Client: My target is dephospho-CoA kinase from Chlamydia pneumoniae: MLKLLKVSITGDLSSGKTEACQVFQELGAYVVSADEISHSFLIPHTRIGRRVIDLLGSDVVVDGAFDAQAIAAKVFYNSVLLQGLEAILHPEVCRIIEEQYHQSIQDGNYPLFVAEVPLLYEIHYAKWFDSVILVMANEDIRRERFMKKTGRSSEDFDQRCSRFLNVEEKLAQADVVVENNGTKKELHQKIEEYFYALKGAL

My starting binder is this nanobody: EVQLVESGGGLVQPGGSLRLSCAASDYIFSKALMGWYRQAPGKGREFVAAIASSGITHYADSVKGRFTISRDNSKNTVYLQMNSLRAEDTAVYYCAAFDLYDNPTTYWGQGTQVTVSS

Folding the sequences together gives this model.
């Protein structure tokens, strides 16, 4: 019986997990993103969109569309609203990830299934995967990357990081740790080496 | 600063076709939801279609089967193929980009006019 291995990539804000996923995709893996899937539900006139409006209020819709800054402003200052939003979205995201896995098998010829799941441990989803890769970078480096990329403040970085478990909890649970404190080329090489190690072991 | 630039609007007869394009001036995070909204004279802006970077699409009921959204991430461009156009499709069409998680932002284009008339 052939089985496509399921790998999750996780890591804190600006650790480089998206770049790691891009390397896997270039190597031929079937790659999905939890945040991308979550965005696809955030349309006001859909079943899920209406539930989000019921939770957060109609003022998160501006000019007929969800306003990302309005949503973020509400949930980053209110853990009950953040938990409520996550409770609406996470079950749908997980369902789609599993549908995409089955699609990858039907499409055929993929060496690996890879899902980027930033809140993997926080939503207790690690057990569905065969292997979990934690992409790490020093907090000072992640903060600098965030501020350079977004133009946002150091304090904004701290608020956004409040939704993640601390790194010690993640280190205790991860199967593989990839340090990303250096260059994109260094990350590419580490991911490429790991990709072939996973393929060869399986 | 990211700017979204729509093109491809114009005047077309009922039953005709147009293809709209939306190009970003700068990098948009690869996970952003891209979409099209429209606003007819005297009405509010309404959803038309959206596409995730993975290719997952959503359509308003009024355009299903007639409009097709597509995306070329390598060019930071989203397309809306509009077929079987009707008078009620006349509107200013706006491109939008939505990213909640990495950088909470919603970007809007300036719009392109589509007019369906004899």
């Amino acid at each position: 019986m052939l089985k496509l291995l399921k790998v999750s990539i996780t890591g804190d804000l600006s650790s480089g997990k998206t770049e790691a996923c891009q390397v896997f995709q270039e190597l031929g893996a079937y790659v999905v993103s939890a945040d991308e899937i979550s965005h696809s539900f955030l349309i006001p006139h859909t079943r899920i969109g209406r539930r989000v409006i019921d939770l957060l209020g109609s003022d998160v819709v501006v000019d007929g569309a969800f306003d990302a800054q309005a949503i973020a402003a509400k949930v980053f200052y209110n853990s009950v609203l953040l938990q409520g939003l996550e409770a609406i979205l996470h079950p749908e995201v997980c369902r789609i990830i599993e549908e995409q896995y089955h699609q990858s098998i039907q499409d055929g010829n993929y060496p690996l299934f890879v899902a980027e799941v930033p809140l993997l441990y926080e939503i207790h989803y690690a057990k569905w995967f065969d292997s979990v890769i934690l992409v790490m970078a020093n907090e000072d480096i992640r903060r600098e990357r965030f501020m350079k990329k977004t133009g946002r403040s150091s304090e904004d970085f701290d608020q956004r990081c409040s939704r993640f478990l601390n790194v010690e909890e993640k280190l205790a649970q991860a199967d593989v740790v990839v340090e990303n404190n250096g260059t994109k080329k260094e990350l590419h090489q580490k991911i490429e080496e790991y990709f072939y190690a996973l393929k060869g072991a399986l | 600063e990211v700017q979204l630039v729509e093109s491809g609007g114009g005047l077309v007869q009922p039953g005709g076709s147009l293809r709209l394009s939306c190009a970003a001036s700068d990098y948009i995070f690869s996970k952003a939801l891209m979409g099209w909204y429209r606003q007819a004279p005297g009405k509010g802006r309404e959803f038309v279609a959206a596409i995730a970077s993975s290719g997952i699409t959503h359509y308003a009921d009024s355009v299903k089967g007639r409009f097709t959204i597509s995306r070329d991430n390598s060019k930071n461009t989203v397309y809306l193929q509009m077929n079987s156009l009707r008078a009620e499709d006349t509107a200013v069409y706006y491109c939008a980009a939505f990213d909640l998680y990495d950088n909470p932002t919603t970007y809007w284009g300036q719009g392109t006019q589509v007019t369906v008339s004899s």

Where does it sit?

Consultant: Mainly on the target's helical stretch from Asp35 to Ser40, the loop after it, and the region from Asp63 to Ala72. The binder's CDR3 gathers around target His39 and Ala68, CDR2 lies beside Glu36 and Ser40, and CDR1 and the framework also make contact. Numbering is sequential along each chain, not an antibody scheme. All structures and outcomes here are predicted, not measured.

Client: Each candidate builds on the best design so far, the baseline. Take p.Phe98Leu, in CDR3, where phenylalanine nestles among target His39, Leu42, Phe66, Ala68 and Ile71. How would you describe its impact on binding?

Consultant: Strongly negative, most likely. No reliable bound arrangement is predicted. The smaller, branched leucine probably cannot fill this largely hydrophobic pocket as the flat ring does.

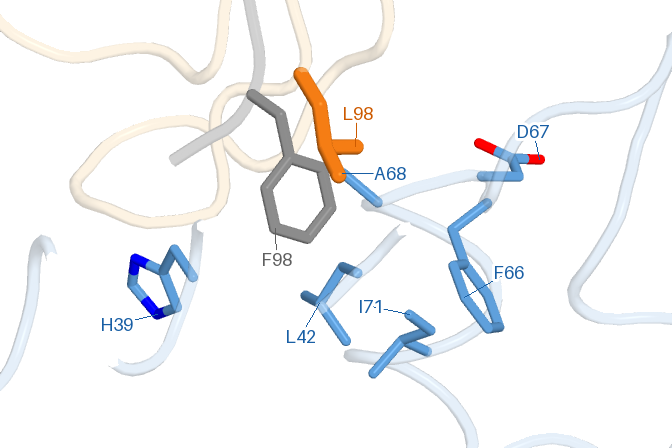
The p.Phe98Leu site, with the old side chain gray, the new one orange, and target residues including His39, Leu42 and Phe66 blue. The close-ups each come from a single predicted structure, whose polar contacts are dashed; the discussion ignores those that don't recur across predictions.

Client: In CDR3, Asp99 rests against target His39. True or false: p.Asp99Glu would cost some binding.

Consultant: False; it gains predicted binding and becomes the baseline. Glutamate still leans on target His39, while binder Ser53 loses its packing against target Glu36. These contacts don't explain the gain.

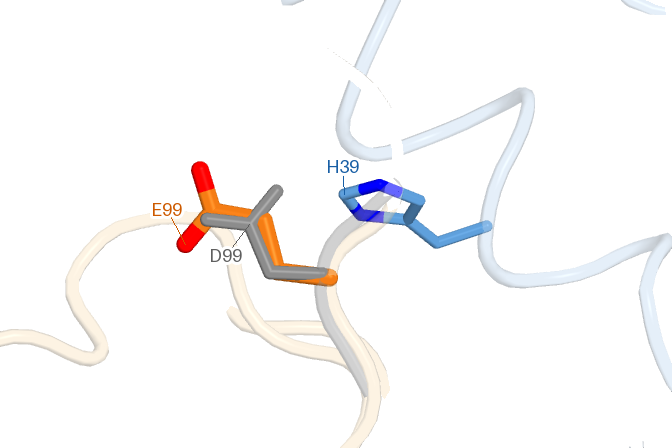
The p.Asp99Glu mutation beside target His39.

Client: Summarise the consequence of p.Glu99Leu, replacing that glutamate against target His39.

Consultant: Essentially unaltered predicted binding, so Glu99 stays. Leucine only grazes target His39 and Ala68. Binder Asp102 eases away from target Asp35 and gains a backbone hydrogen bond to Arg160, and binder Pro104 reaches target Phe76. A negative charge seems unnecessary at 99.

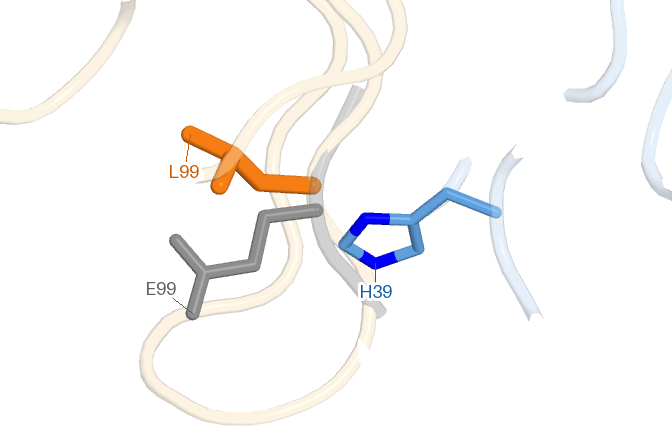
The p.Glu99Leu mutation beside target His39.

Client: CDR3's Tyr101 lies against target Asp35, Ser38 and His39, hydrogen bonding to Ser38. What verdict would you give p.Tyr101Glu?

Consultant: Unfavourable; predicted binding falls sharply. Glutamate gains a backbone hydrogen bond to target Arg160 but loses the Ser38 bond and sits against Asp35, which probably repels it. Binder Pro104 also loses its backbone bond to target Arg152.

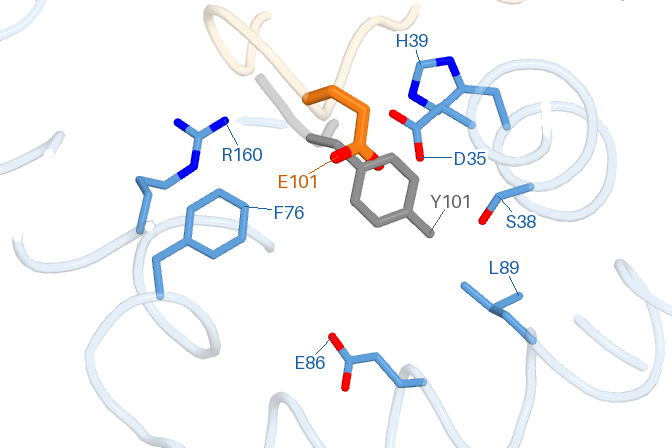
The p.Tyr101Glu mutation with target Asp35, Ser38, His39 and Arg160.

Client: In CDR2, Ala52 just brushes target Glu36 and Ser40. What impact would p.Ala52Lys have?

Consultant: A very negative one, most likely: the prediction yields no convincing complex. Despite the nearby acid, there may be too little room for a long lysine.

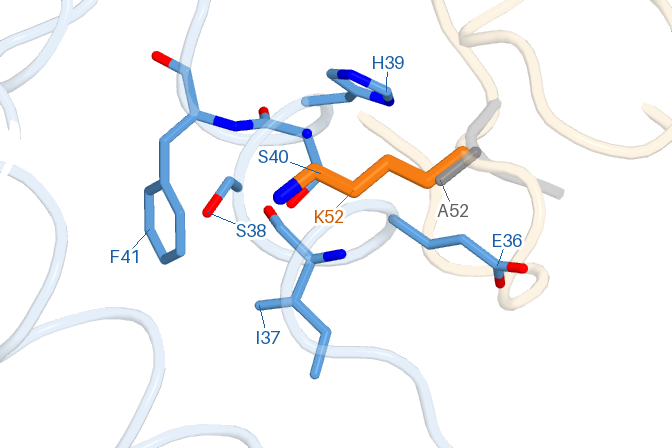
The p.Ala52Lys variant laid onto the baseline's pose, beside target residues Glu36 through Phe41.

Client: True or false: p.Tyr101Arg, replacing the ring against target Asp35, Ser38 and His39, would cost binding.

Consultant: True, much of the predicted binding is lost. Arginine forms salt bridges with target Asp35 and Glu116 and a hydrogen bond to Thr18, but approaches the positive Lys17. Binder Leu33 and Phe98 lose contact with target His39, and binder Leu100 trades its backbone bond there for packing. Pairing charges apparently cannot repay that disruption.

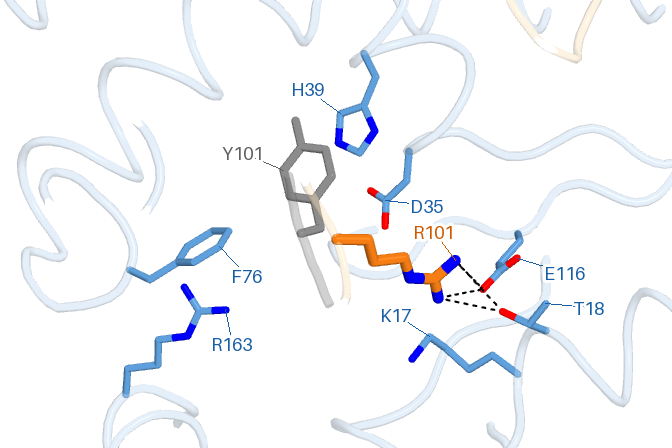
The p.Tyr101Arg mutation with target Lys17, Thr18, Asp35 and Glu116.

Client: Summarise the consequence of p.Tyr101Asp, at the same tyrosine bonded to target Ser38.

Consultant: Greatly reduced binding is expected. Aspartate hydrogen bonds to target His39 but puts its negative charge near Asp35. Backbone bonds from binder Lys31 to target His39 and binder Pro104 to target Arg152 disappear. Since either charge fares badly, the neutral ring and its hydroxyl are probably what suit this spot.

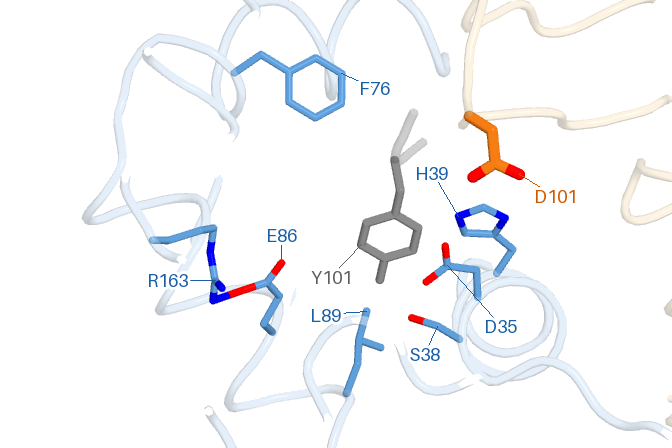
The p.Tyr101Asp mutation with target Asp35, Ser38 and His39.

Client: Your verdict on p.Phe98Tyr, adding a hydroxyl to the ring among target His39, Leu42, Phe66, Ala68 and Ile71?

Consultant: Unfavourable; modelled binding goes down, though less than with leucine. Tyrosine keeps those neighbours except Ile71, and binder Tyr101 loses its hydrogen bond to target Ser38. The ring probably preserves much of the fit, while the hydroxyl sits awkwardly in a greasy pocket.

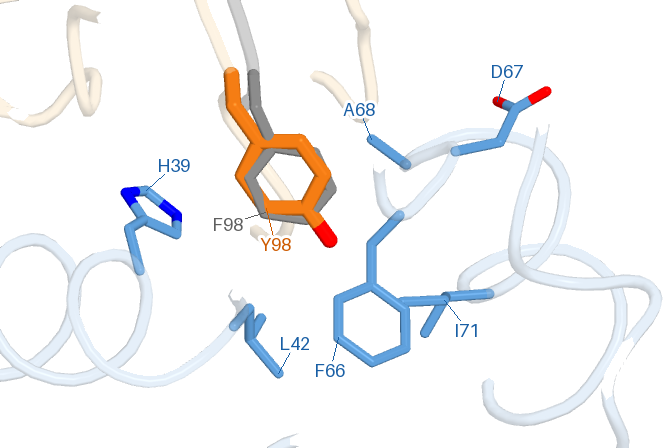
The p.Phe98Tyr mutation among target His39, Leu42, Phe66, Ala68 and Ile71.

Client: CDR3's Pro104 touches target Ala68, Ala72, Arg152 and Arg160, with a backbone hydrogen bond to Arg152. How would you describe the impact of p.Pro104Leu?

Consultant: Severely negative, most likely, with no dependable placement predicted for the binder. Proline restricts the backbone, so it may hold the loop in shape while fitting a tight space.

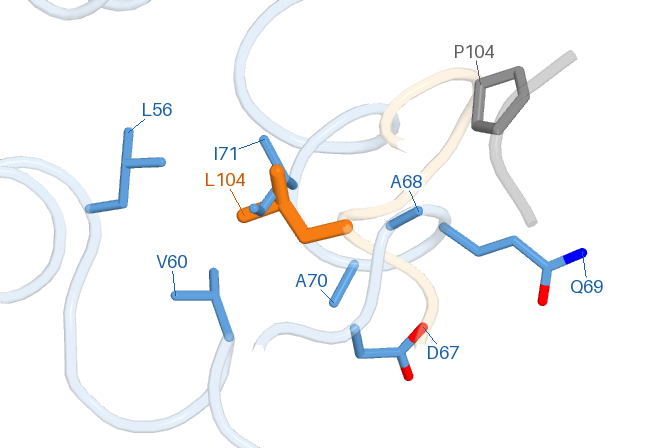
The p.Pro104Leu variant laid onto the baseline's pose, near target Asp67, Ala68, Gln69 and Ile71.

Client: CDR2's Ser54 meets target Glu36 through packing and a backbone hydrogen bond. True or false: p.Ser54Asn would cost binding.

Consultant: False; predicted binding is retained, and the baseline stands. Asparagine only skims target Glu36 and Ile37, suggesting that serine's contacts are dispensable.

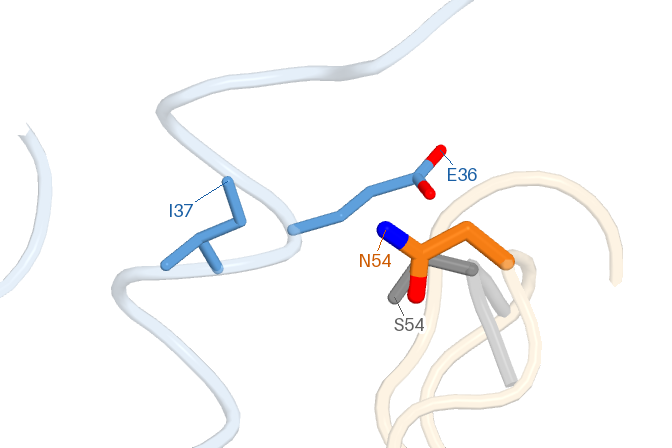
The p.Ser54Asn mutation beside target Glu36 and Ile37.

Client: Ile56, also in CDR2, lightly contacts target Ser40 and Ile96. Summarise the consequence of p.Ile56Arg.

Consultant: Greatly reduced predicted binding. Arginine comes near target Arg95, and binder His58 loses its hydrogen bond to the backbone of target Ser40. Repulsion between the arginines may unsettle this edge of the interface.

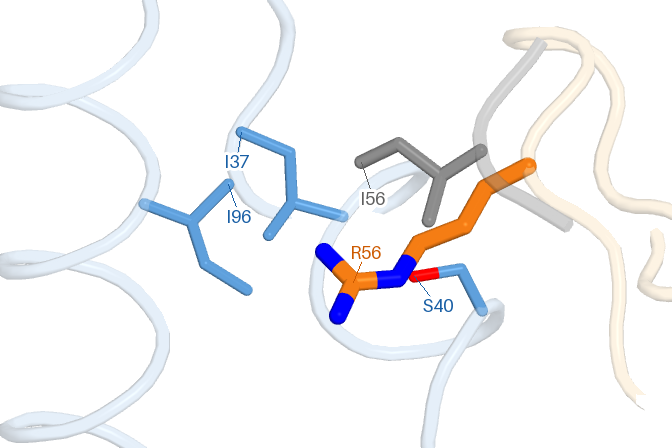
The p.Ile56Arg mutation with target Ile37, Ser40 and Ile96.

Client: In CDR1, Ser30 scarcely reaches target Glu36. What verdict would you give p.Ser30Asp?

Consultant: Neutral; computed binding is flat, so Ser30 stays. Aspartate also hardly meets target Glu36, while binder Asp102 gains a backbone bond to target Arg160. The position is probably too peripheral for its charge to matter.

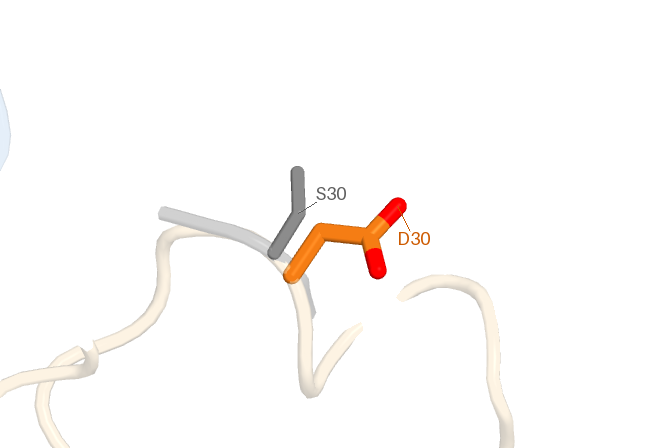
The p.Ser30Asp mutation, with no target residue close enough to draw.

Client: What impact would p.Pro104Ile have, replacing the proline against target Ala68, Ala72, Arg152 and Arg160?

Consultant: Strongly negative, most likely. As with leucine, no trustworthy complex is predicted. Hydrophobic bulk seems a poor substitute for proline's compact, constrained ring.

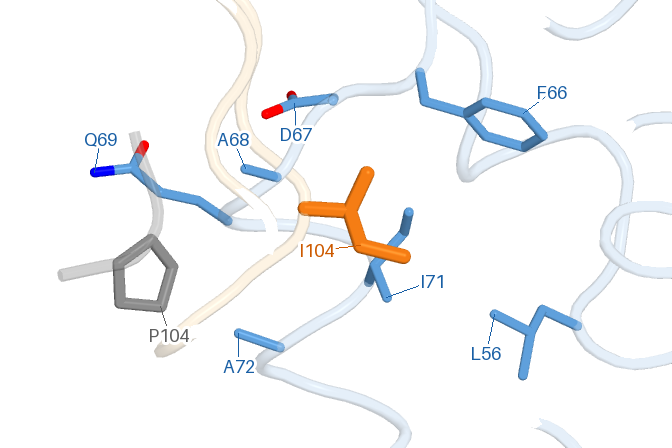
The p.Pro104Ile variant laid onto the baseline's pose, near target Ala68, Gln69, Ile71 and Ala72.

Client: CDR2's Ser53 hydrogen bonds to target Glu36. True or false: p.Ser53Arg would cost binding.

Consultant: False; modelled binding holds about level, leaving the baseline unchanged. Arginine lies along target Glu36 and bonds to it through the backbone. No salt bridge appears, which may be why the opposite charge brings no benefit.

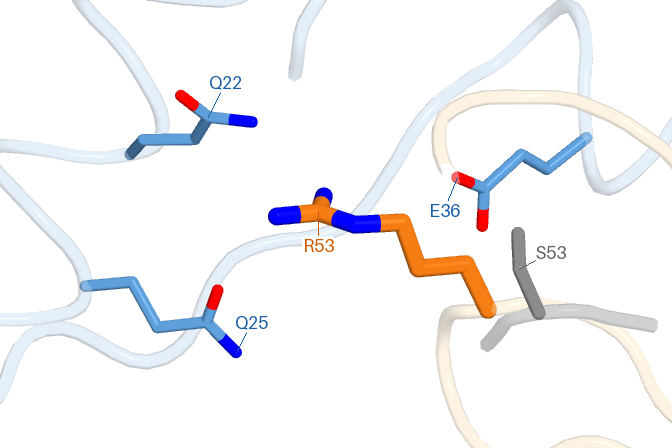
The p.Ser53Arg mutation with target Gln22, Gln25 and Glu36.

Client: CDR3's Leu100 sits against target Ala68 and Ile71, its backbone hydrogen bonding to His39. Summarise the consequence of p.Leu100Tyr.

Consultant: Sharply reduced predicted binding. Tyrosine contacts target His39, Leu42 and Ala68 but gives up Ile71 and the backbone bond. Despite new contacts elsewhere, binder Lys31, Leu33 and Phe98 also lose their interactions with target His39. The larger ring probably crowds its neighbours out.

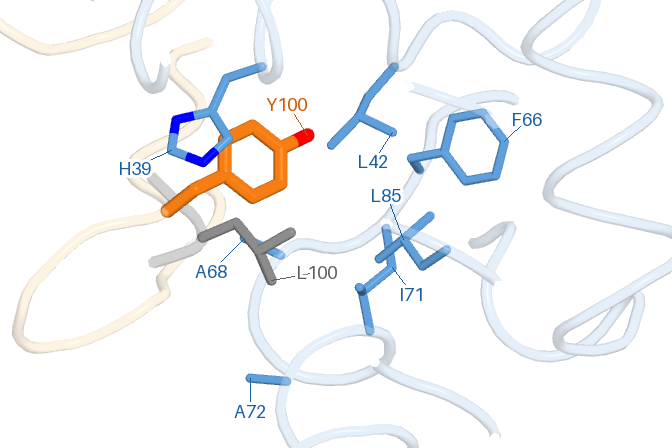
The p.Leu100Tyr mutation among target His39, Leu42, Ala68 and Ile71.

Client: Your verdict on p.Phe98His, where phenylalanine fills the pocket around target Leu42, Phe66 and Ile71?

Consultant: Unfavourable; expected binding drops steeply, and no credible docking emerges. Histidine is aromatic, but probably too small and polar for this pocket.

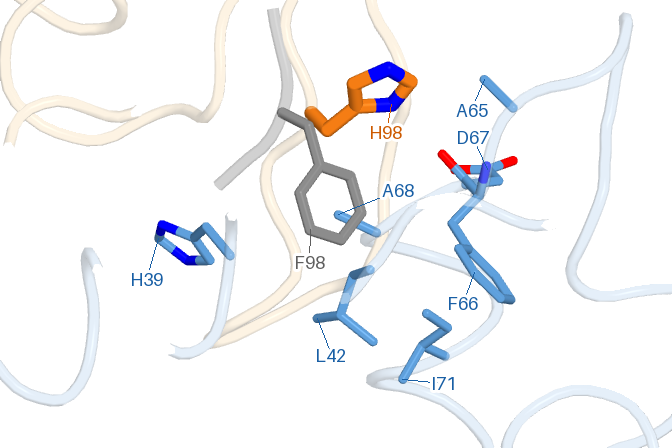
The p.Phe98His variant laid onto the baseline's pose, among target His39, Leu42, Phe66 and Ile71.

Client: And the impact of p.Phe98Arg, replacing the phenylalanine in that same pocket?

Consultant: Heavily negative, most likely. The prediction cannot place the binder with confidence. Burying a charge among hydrophobic side chains is presumably costly.

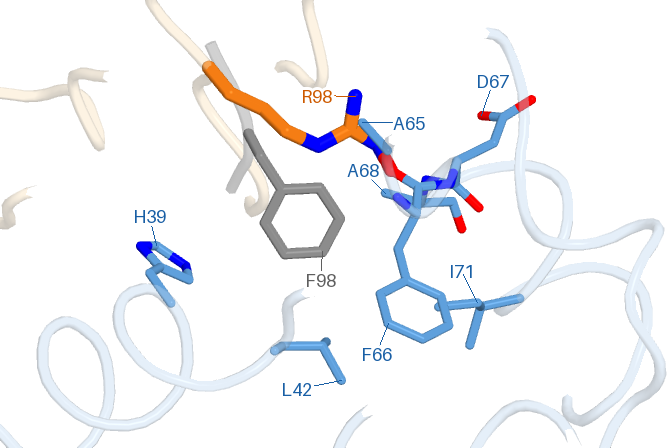
The p.Phe98Arg mutation with target His39, Leu42, Phe66 and Ile71.

Client: True or false: p.Ser53Gly, removing the CDR2 side chain that hydrogen bonds to target Glu36, would cost binding.

Consultant: False; it gains predicted binding and becomes the baseline. Glycine only brushes target Glu36, but binder Ala52 now settles against target Ser40, and binder Asp102 gains a backbone bond to target Arg160. That bond also appears in candidates that don't improve, so it is unlikely to be the whole reason. Glycine's flexibility may let CDR2 seat better.

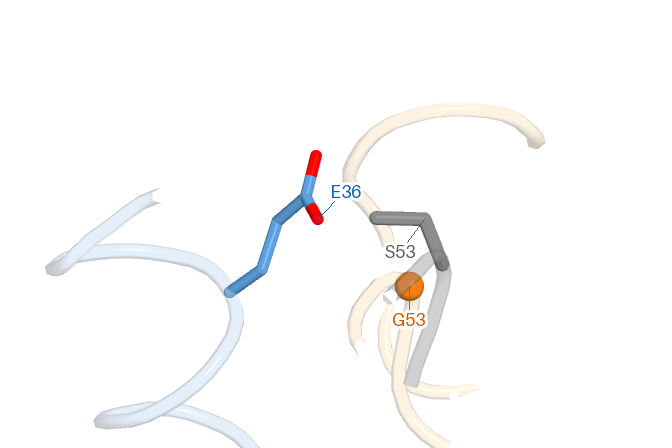
The p.Ser53Gly mutation beside target Glu36.

Client: Which design comes out best overall?

Consultant: The one carrying p.Ser53Gly/p.Asp99Glu. It has a confidently modelled interface and is predicted to bind far better than the start: EVQLVESGGGLVQPGGSLRLSCAASDYIFSKALMGWYRQAPGKGREFVAAIAGSGITHYADSVKGRFTISRDNSKNTVYLQMNSLRAEDTAVYYCAAFELYDNPTTYWGQGTQVTVSS

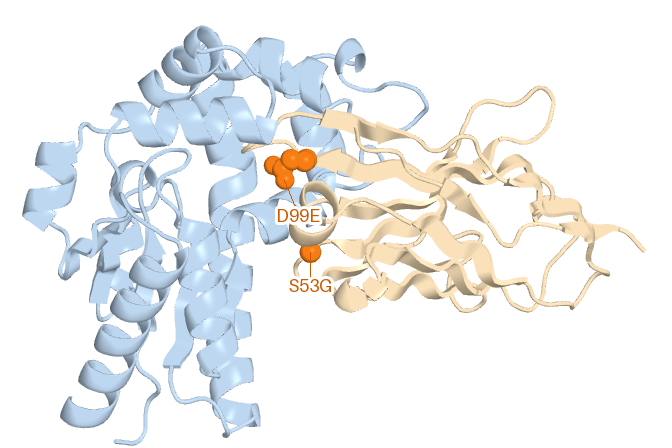
The whole final complex, with the target pale blue, the binder pale orange and the p.Ser53Gly/p.Asp99Glu positions as orange spheres.

Client: So what does this target want from a binder?

Consultant: The predictions favour a close CDR3 fit around target His39 and the hydrophobic patch beside it. On the binder, that means an unsubstituted aromatic ring at Phe98, a moderately sized aliphatic side chain at Leu100, a neutral, hydrogen-bonding ring at Tyr101 and a rigid, compact Pro104. Binder Lys31 forms a salt bridge with target Glu116, and framework Tyr37, Arg45, Phe47 and Trp108 add contacts, though no candidate tests these.

The predicted gains lie beside that core: glycine at binder position 53, and glutamate over aspartate at 99, where leucine does about as well. Positions 30 and 54 tolerate the changes tried. The predictions argue against a long lysine at 52, arginine at 56 near target Arg95, smaller or more polar residues at 98, a bulky ring at 100, either charge at 101, and branched replacements for proline at 104. Even a new salt bridge is not expected to help if it disturbs the fit around target His39.